User: An isoleucine on one of the target's helices lies in the middle of the site, among leucines and lysines. The target is proteasome assembly chaperone 3 from Pichia, possibly just one domain of it.

Target sequence: MNSYLKTQTITTTLEPPTGDKFQLAAILPLVKPTRESTNDIPITLHLSKVGADTPLGCYVYSIYDNKNKEVYQTLLNNGEETLVDLTKKIGLLVSKKYGIPTYVSMSGSWSLEDLISTVKLIVDFIDESY

Starting minibinder: MSEEEKKREEVRKLVDSVYSKLYDLKRRLEKGDPEASKGLKYFIDALYHIVDILKDDEEVKEAFEEVMEYVEKVEKEVEELENQ

Folding the sequences together gives this model.
């Protein structure tokens, strides 16, 4: 039995009630991150819309500074303006929610109107995985 | 453009996208789309969640005061429709 792994990888499809479904590939720490724990293992999220127009998208690294309540972000791969904006916002929100660093990538056709429901689906998925 | 103006514009775009989604879902509900009520409730719940995550961001908090008042009206409208 090999139980020394520190992460789990889950792939799934998430669907908002009134929107297009998307694929999620998540790398989650085995122990649920909280702001009270010293967890260096980040949450990694890869979101893609299914379809013929799923080009290489945007990739963002986010760090939450609990002392200053700030999120610092580095763009690791560029994309069109709306996709960059969305990827940064998801990284910011998830990093703030769990108090940990995140890697977030997005590919496919997304709009800013997708943000609110997508974050909720991701947060519910993460919480249900523990 | 200043950093403060950039932040205000980003927050305004977010607010506009929220109103746009609420308007679309309300219109679909009024037309009898069976998924619209569920979708609207889910979006509103998600919105409360996001506002909570961002509660220490003063610009978001200020920008969303009117939005959340409108959201409360929408919630009451949905409840009234479901109770008839």
């Amino acid at each position: 039995m090999n139980s020394y792994l520190k992460t789990q990888t889950i792939t799934t499809t998430l669907e908002p009630p009134t929107g297009d479904k998307f694929q999620l590939a998540a790398i989650l720490p085995l122990v649920k991150p909280t702001r009270e724990s010293t967890n260096d293992i980040p949450i990694t999220l890869h979101l893609s819309k299914v379809g013929a127009d799923t080009p290489l998208g945007c990739y963002v690294y986010s760090i939450y500074d609990n002392k200053n309540k700030e999120v610092y972000q580095t763009l690791l791969n560029n994309g069109e303006e709306t996709l960059v904006d969305l990827t940064k916002k998801i990284g910011l929100l998830v990093s703030k929610k769990y108090g940990i660093p995140t890697y977030v990538s997005m590919s496919g056709s997304w709009s800013l109107e997708d943000l609110i429901s997508t974050v909720k689906l991701i947060v519910d998925f993460i919480d249900e995985s523990y | 453009m200043s950093e403060e103006e950039k932040k205000r514009e980003e927050v305004r775009k977010l607010v506009d996208s929220v109103y746009s989604k609420l308007y679309d879902l309300k219109r679909r509900l009024e037309k009898g789309d069976p998924e619209a009520s569920k979708g609207l409730k889910y979006f509103i719940d998600a919105l409360y969640h996001i506002v909570d995550i961002l509660k220490d961001d003063e610009e978001v908090k200020e920008a969303f005061e009117e939005v959340m008042e409108y959201v409360e009206k929408v919630e009451k409208e949905v409840e009234e429709l479901e109770n008839q």

How do they meet?

Advisor: The binder's second helix surrounds that residue, target Ile116, with Phe43, Ala46, Leu47 and Ile50, while its first helix lies against target Leu112, Glu113 and Thr18. All structures and binding effects here come from computational prediction, and none is measured in a laboratory. Each trial mutates the template, the best binder so far.

User: What does Y42H+A46W do?

Advisor: It is predicted to be severely damaging. In the second helix, Tyr42 lies against target Pro17, Ser117, Lys120 and Leu121, and Ala46 against Ile116 and Lys120. The variant has no reliable placement. Tryptophan may overfill alanine's space, but the mutations aren't separated.

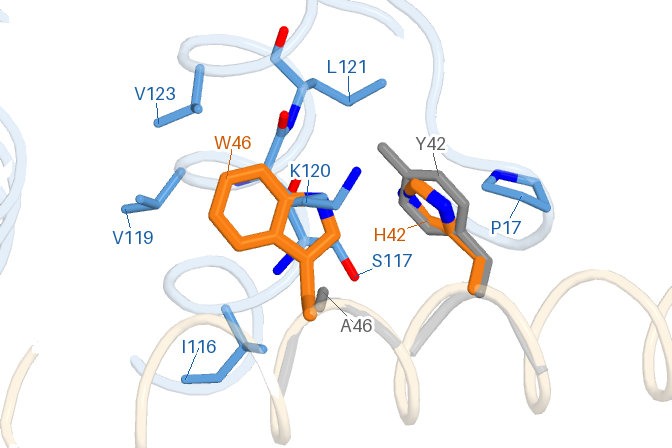
Y42H+A46W is overlaid on the earlier pose near target Pro17, Ile116 and Lys120, with old side chains gray, new ones orange and target residues blue. The close-ups each come from a single predicted structure, whose polar contacts are dashed; only those that persist from model to model count as bonds in the text.

User: And F43R+D56Q?

Advisor: This pair is predicted to be damaging. Phe43 rests on target Ile116, which arginine only grazes, plausibly weakening the hydrophobic cover. In the binder's loop, Gln56 meets target Arg35 and Asp57 gains a salt bridge to it, but binder Ser17 leaves target Leu112 and Glu113.

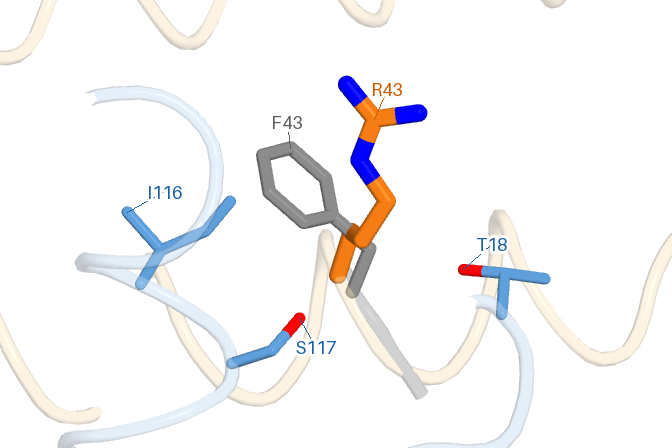
F43R is shown with target Thr18, Ile116 and Ser117.

User: What about H49L?

Advisor: It is predicted to be advantageous and becomes the template. Like histidine, this second-helix leucine touches target Lys120 and Val123, and it probably suits the valine and lysine's hydrocarbon stem better. Binder Tyr42 gains a hydrogen bond to target Leu121's backbone, while binder Asp45 loses its salt bridge to Lys120.

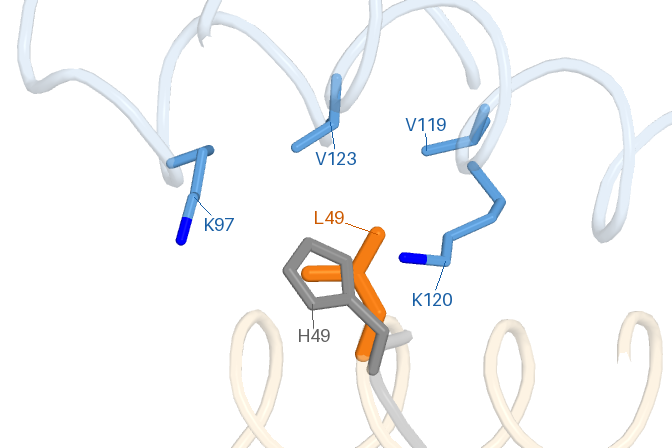
H49L is shown with target Lys120 and Val123.

User: How does L49I compare?

Advisor: The swap is predicted to be damaging, so leucine stays. Isoleucine keeps target Lys120 but misses Val123, and binder Tyr42's hydrogen bond disappears. Branching closer to the backbone seems to fit less well.

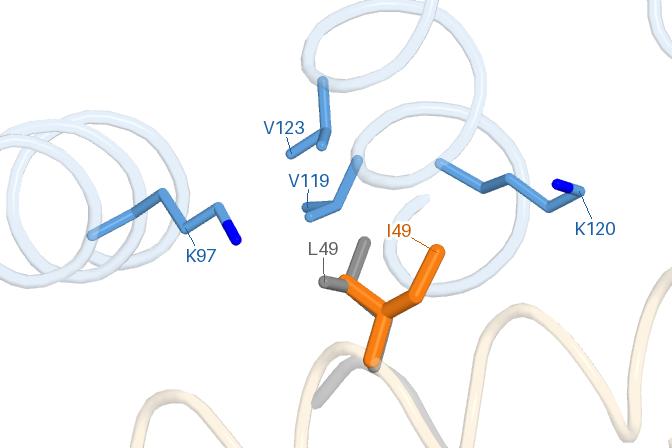
L49I is shown with target Lys120 and Val123.

User: What happens with F43L+N83K?

Advisor: Together they are predicted to be damaging. Leu43 still touches target Ile116, third-helix position 83 makes no lasting contact either way, and binder Glu10 gains a salt bridge to target Lys89. These contacts don't explain the decline, though losing the ring could matter.

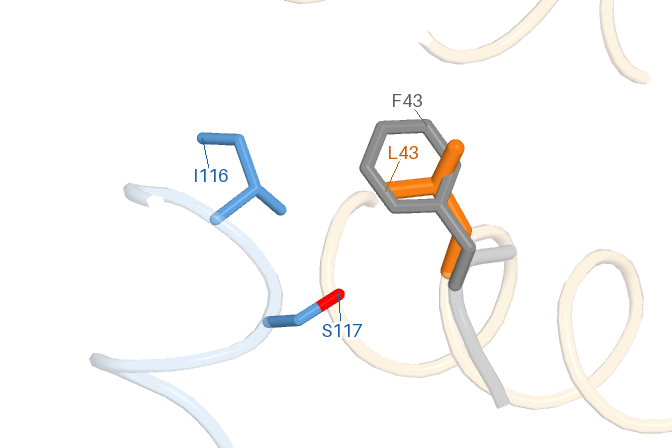
F43L is shown with target Ile116 and Ser117.

User: And Y42F+F43Y?

Advisor: That is predicted to be advantageous, and both mutations join H49L in the template. Phe42 keeps target Pro17, Ser117, Lys120 and Leu121, and Tyr43 keeps Ile116. Hydrogen bonds vanish between position 42 and Leu121's backbone, and between binder Ser20 and target Glu113. A plain ring may suit the largely nonpolar surroundings of 42, but either mutation could supply the gain.

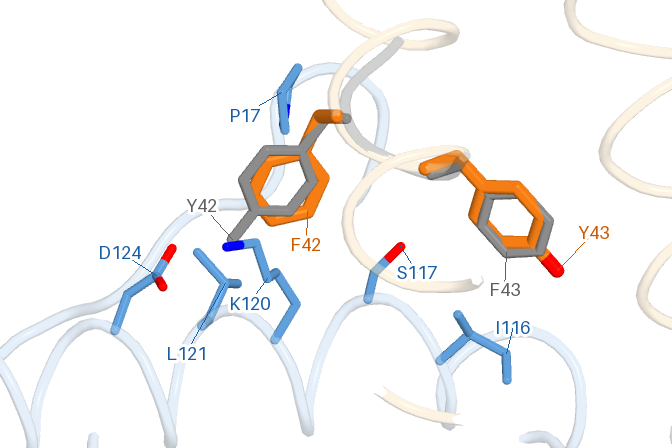
Y42F+F43Y is shown with target Pro17, Ile116, Lys120 and Leu121.

User: What does I53E do?

Advisor: It is predicted to be strongly damaging. Late in the second helix, Ile53 lies against target Leu93, Lys96 and Lys97. Glutamate stays near them and forms a salt bridge with target Arg35, but binder Ile50 loses Leu93. Charge seems a poor substitute for hydrophobic contact here.

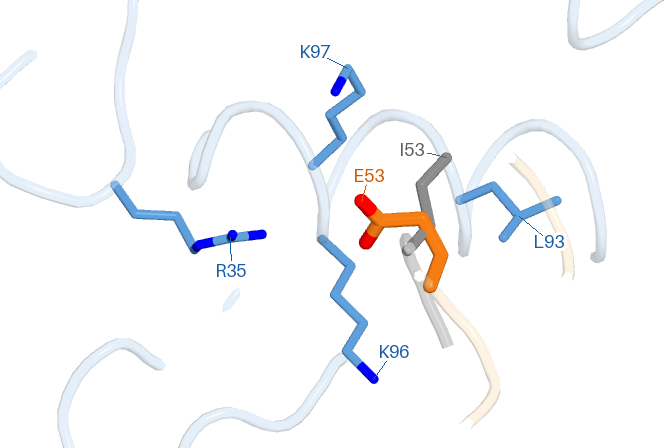
I53E is shown with target Arg35, Leu93, Lys96 and Lys97.

User: How does S37P fare?

Advisor: It is predicted to be tolerated, with no clear change, so the template stands. Neither residue holds onto the target, although binder Ser20 regains its hydrogen bond to target Glu113. Position 37 is near the second helix's start, where proline often fits.

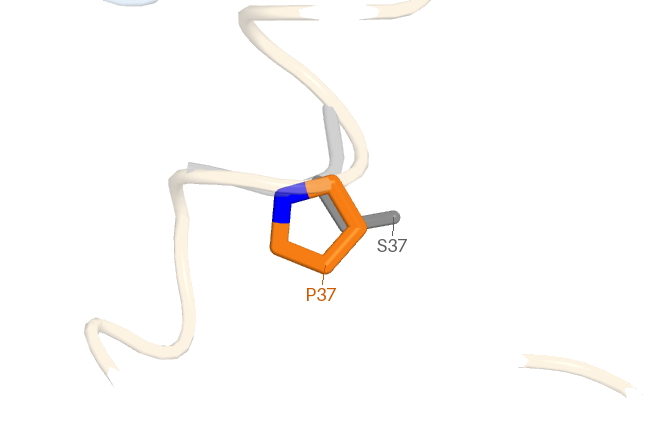
S37P is shown with no target residue close enough to draw.

User: And L14V?

Advisor: Valine is predicted to be tolerated, and isn't carried forward. First-helix Leu14 only brushes target Leu112, Leu115 and Ile116, whereas valine settles against Lys89 and Leu112. One modest hydrophobic contact apparently replaces another.

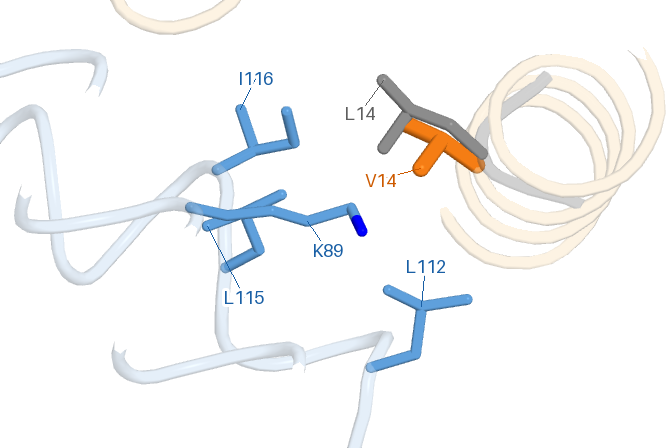
L14V is shown with target Lys89, Leu112, Leu115 and Ile116.

User: What about K13W?

Advisor: The mutation is predicted to be damaging. Tryptophan presses on target Leu112, which the first-helix lysine only skims. However, binder Ser17 loses Leu112, binder Tyr43 moves from target Ile116 to Pro17, and binder Lys21 loses its hydrogen bond to target Thr18's backbone. The bulky ring may shift the binder's seating.

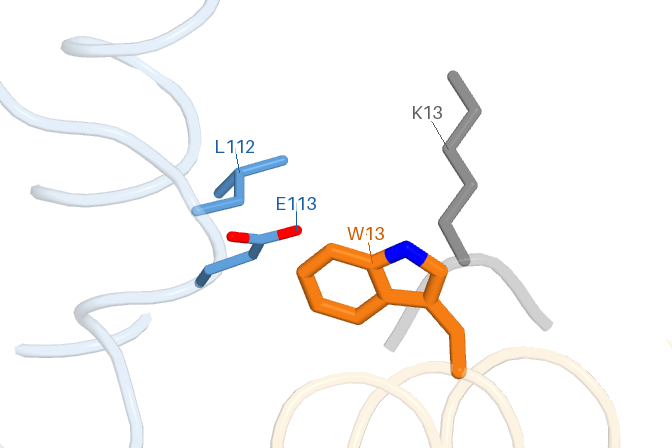
K13W is shown with target Leu112 and Glu113.

User: What comes of S17Y+S20R?

Advisor: These are predicted to be highly damaging. Both first-helix replacements engage target Glu113, Tyr17 through a hydrogen bond to its backbone and Arg20 through a salt bridge. Yet position 17 loses target Leu112, binder Lys21 and Leu25 lose target Thr18, and binder Tyr43 leaves Ile116. Larger side chains may wedge the helix away.

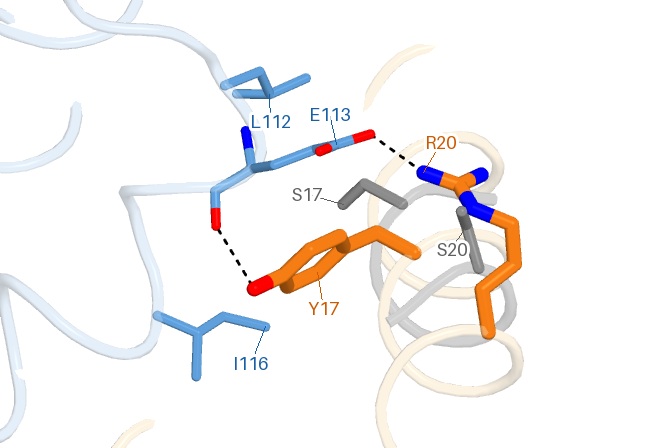
S17Y+S20R is shown with target Leu112, Glu113 and Ile116.

User: And K13W+F42Y?

Advisor: The combination is predicted to be very damaging, more so than K13W alone. Trp13 meets target Lys89 and Leu112, Tyr42 restores the hydrogen bond to target Leu121, and binder Lys21 loses Thr18. The comparison suggests phenylalanine is preferable at 42, at least alongside Trp13, perhaps because burying a hydroxyl costs more than its bond repays.

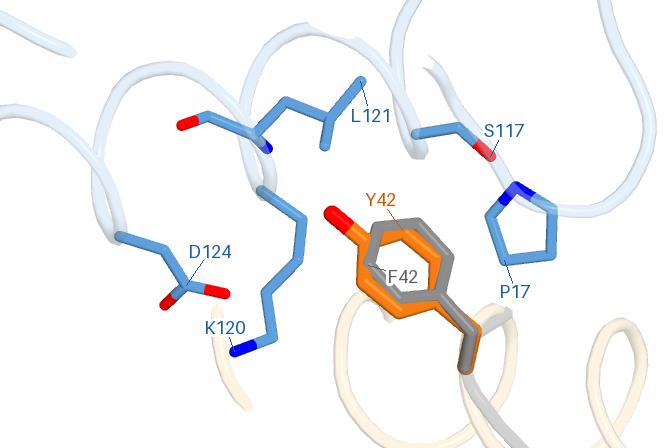
F42Y is shown with target Pro17, Lys120 and Leu121.

User: What does L25A+I53L do?

Advisor: It is predicted to be severely damaging. Shortening first-helix Leu25 removes its contact with target Thr18. Leu53 stays against target Leu93 and Lys97, but binder Leu47 loses Ile116 and binder Lys21 loses Thr18. Either the lost bulk or the altered branching could be responsible.

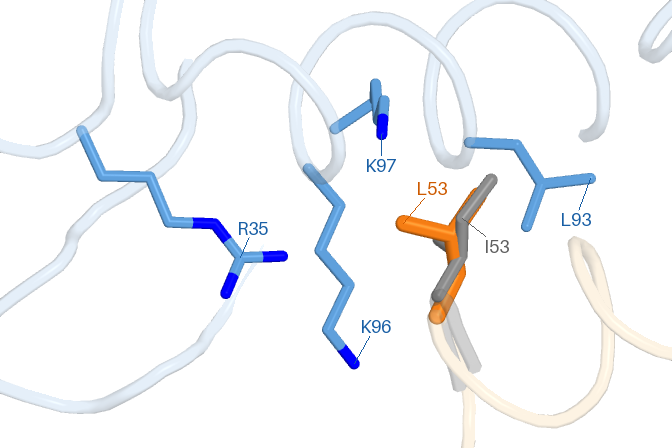
I53L is shown with target Leu93, Lys96 and Lys97.

User: How about L14I+F42V?

Advisor: This variant is predicted to be damaging. Ile14 reaches target Lys89 and Leu115, but Val42 keeps only Pro17, giving up Ser117, Lys120 and Leu121. Valine is probably too short to span that surface, though its effect isn't isolated.

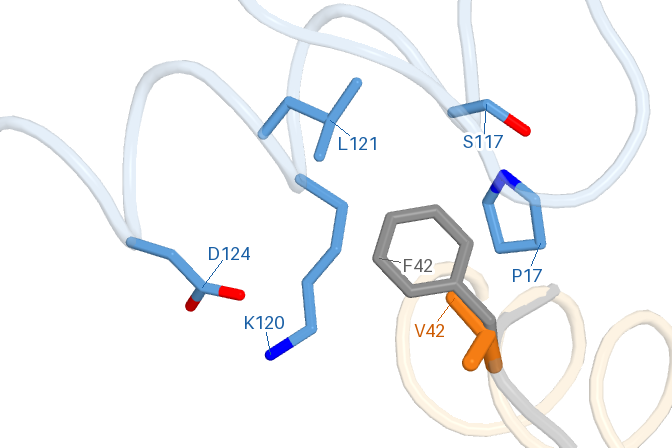
F42V is shown with target Pro17, Ser117, Lys120 and Leu121.

User: And V18I?

Advisor: It is predicted to be tolerated, leaving the template unchanged. The extra carbon turns a glancing first-helix contact with target Ile116 into a firmer one. There appears to be room for it, but no clear benefit.

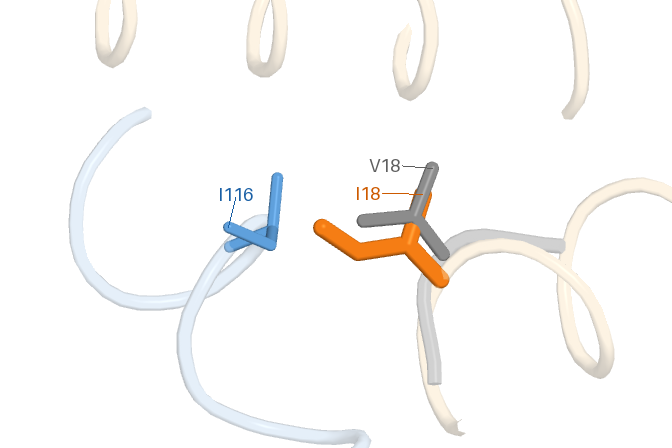
V18I is shown with target Ile116.

User: What happens with S17W+R28Q?

Advisor: The pair is predicted to be strongly damaging. Trp17 touches target Glu113 and Ile116 but loses Leu112, and Gln28 drops arginine's faint contact with target Thr18. Binder Lys21 and Leu25 also lose Thr18, and binder Tyr43 leaves Ile116. The resemblance to S17Y+S20R suggests crowding at 17, although neither trial changes it alone.

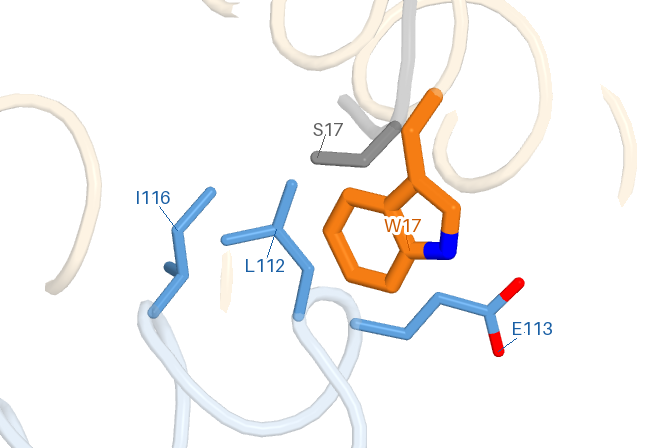
S17W is shown with target Leu112, Glu113 and Ile116.

User: Which design is best overall?

Advisor: The one carrying Y42F+F43Y+H49L, which is predicted to be far better than the start and has a confidently modelled interface.

Its sequence: MSEEEKKREEVRKLVDSVYSKLYDLKRRLEKGDPEASKGLKFYIDALYLIVDILKDDEEVKEAFEEVMEYVEKVEKEVEELENQ

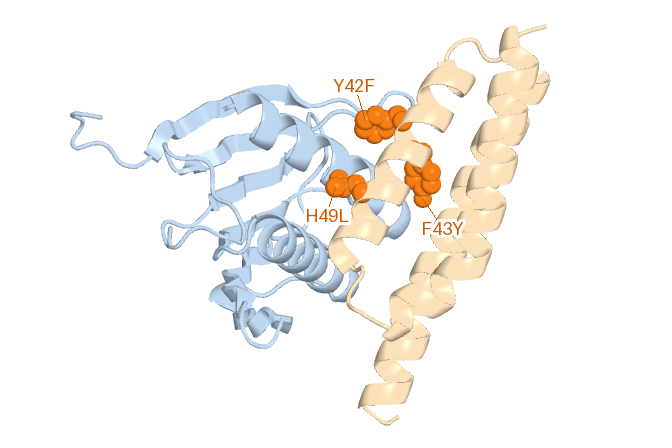
The final complex shows the target in pale blue, the binder in pale orange and the side chains changed by Y42F+F43Y+H49L as orange spheres.

User: What does this target want from a binder?

Advisor: The predictions favor a closely fitted, mostly hydrophobic second helix. That means phenylalanine at 42 across target Pro17, Ser117, Lys120 and Leu121, an aromatic ring at 43 against Ile116, leucine at 49 reaching Val123, and isoleucine at 53 against Leu93. Binder Ala46, Leu47, Ile50 and Leu54 complete that face, though none is varied alone. At the edges, the best design keeps a small Ser17 by target Leu112 and Glu113, Lys21 and Leu25 on target Thr18, and Asp56 paired with target Lys69.

Conservative changes at binder positions 14 and 18 appear acceptable. The predictions disfavor tryptophan at 13, isoleucine at 49 and glutamate at 53, and, less certainly, bulky rings at 17 or 46 and a short side chain at 42. New salt bridges and hydrogen bonds are not expected to make up for a disturbed hydrophobic fit.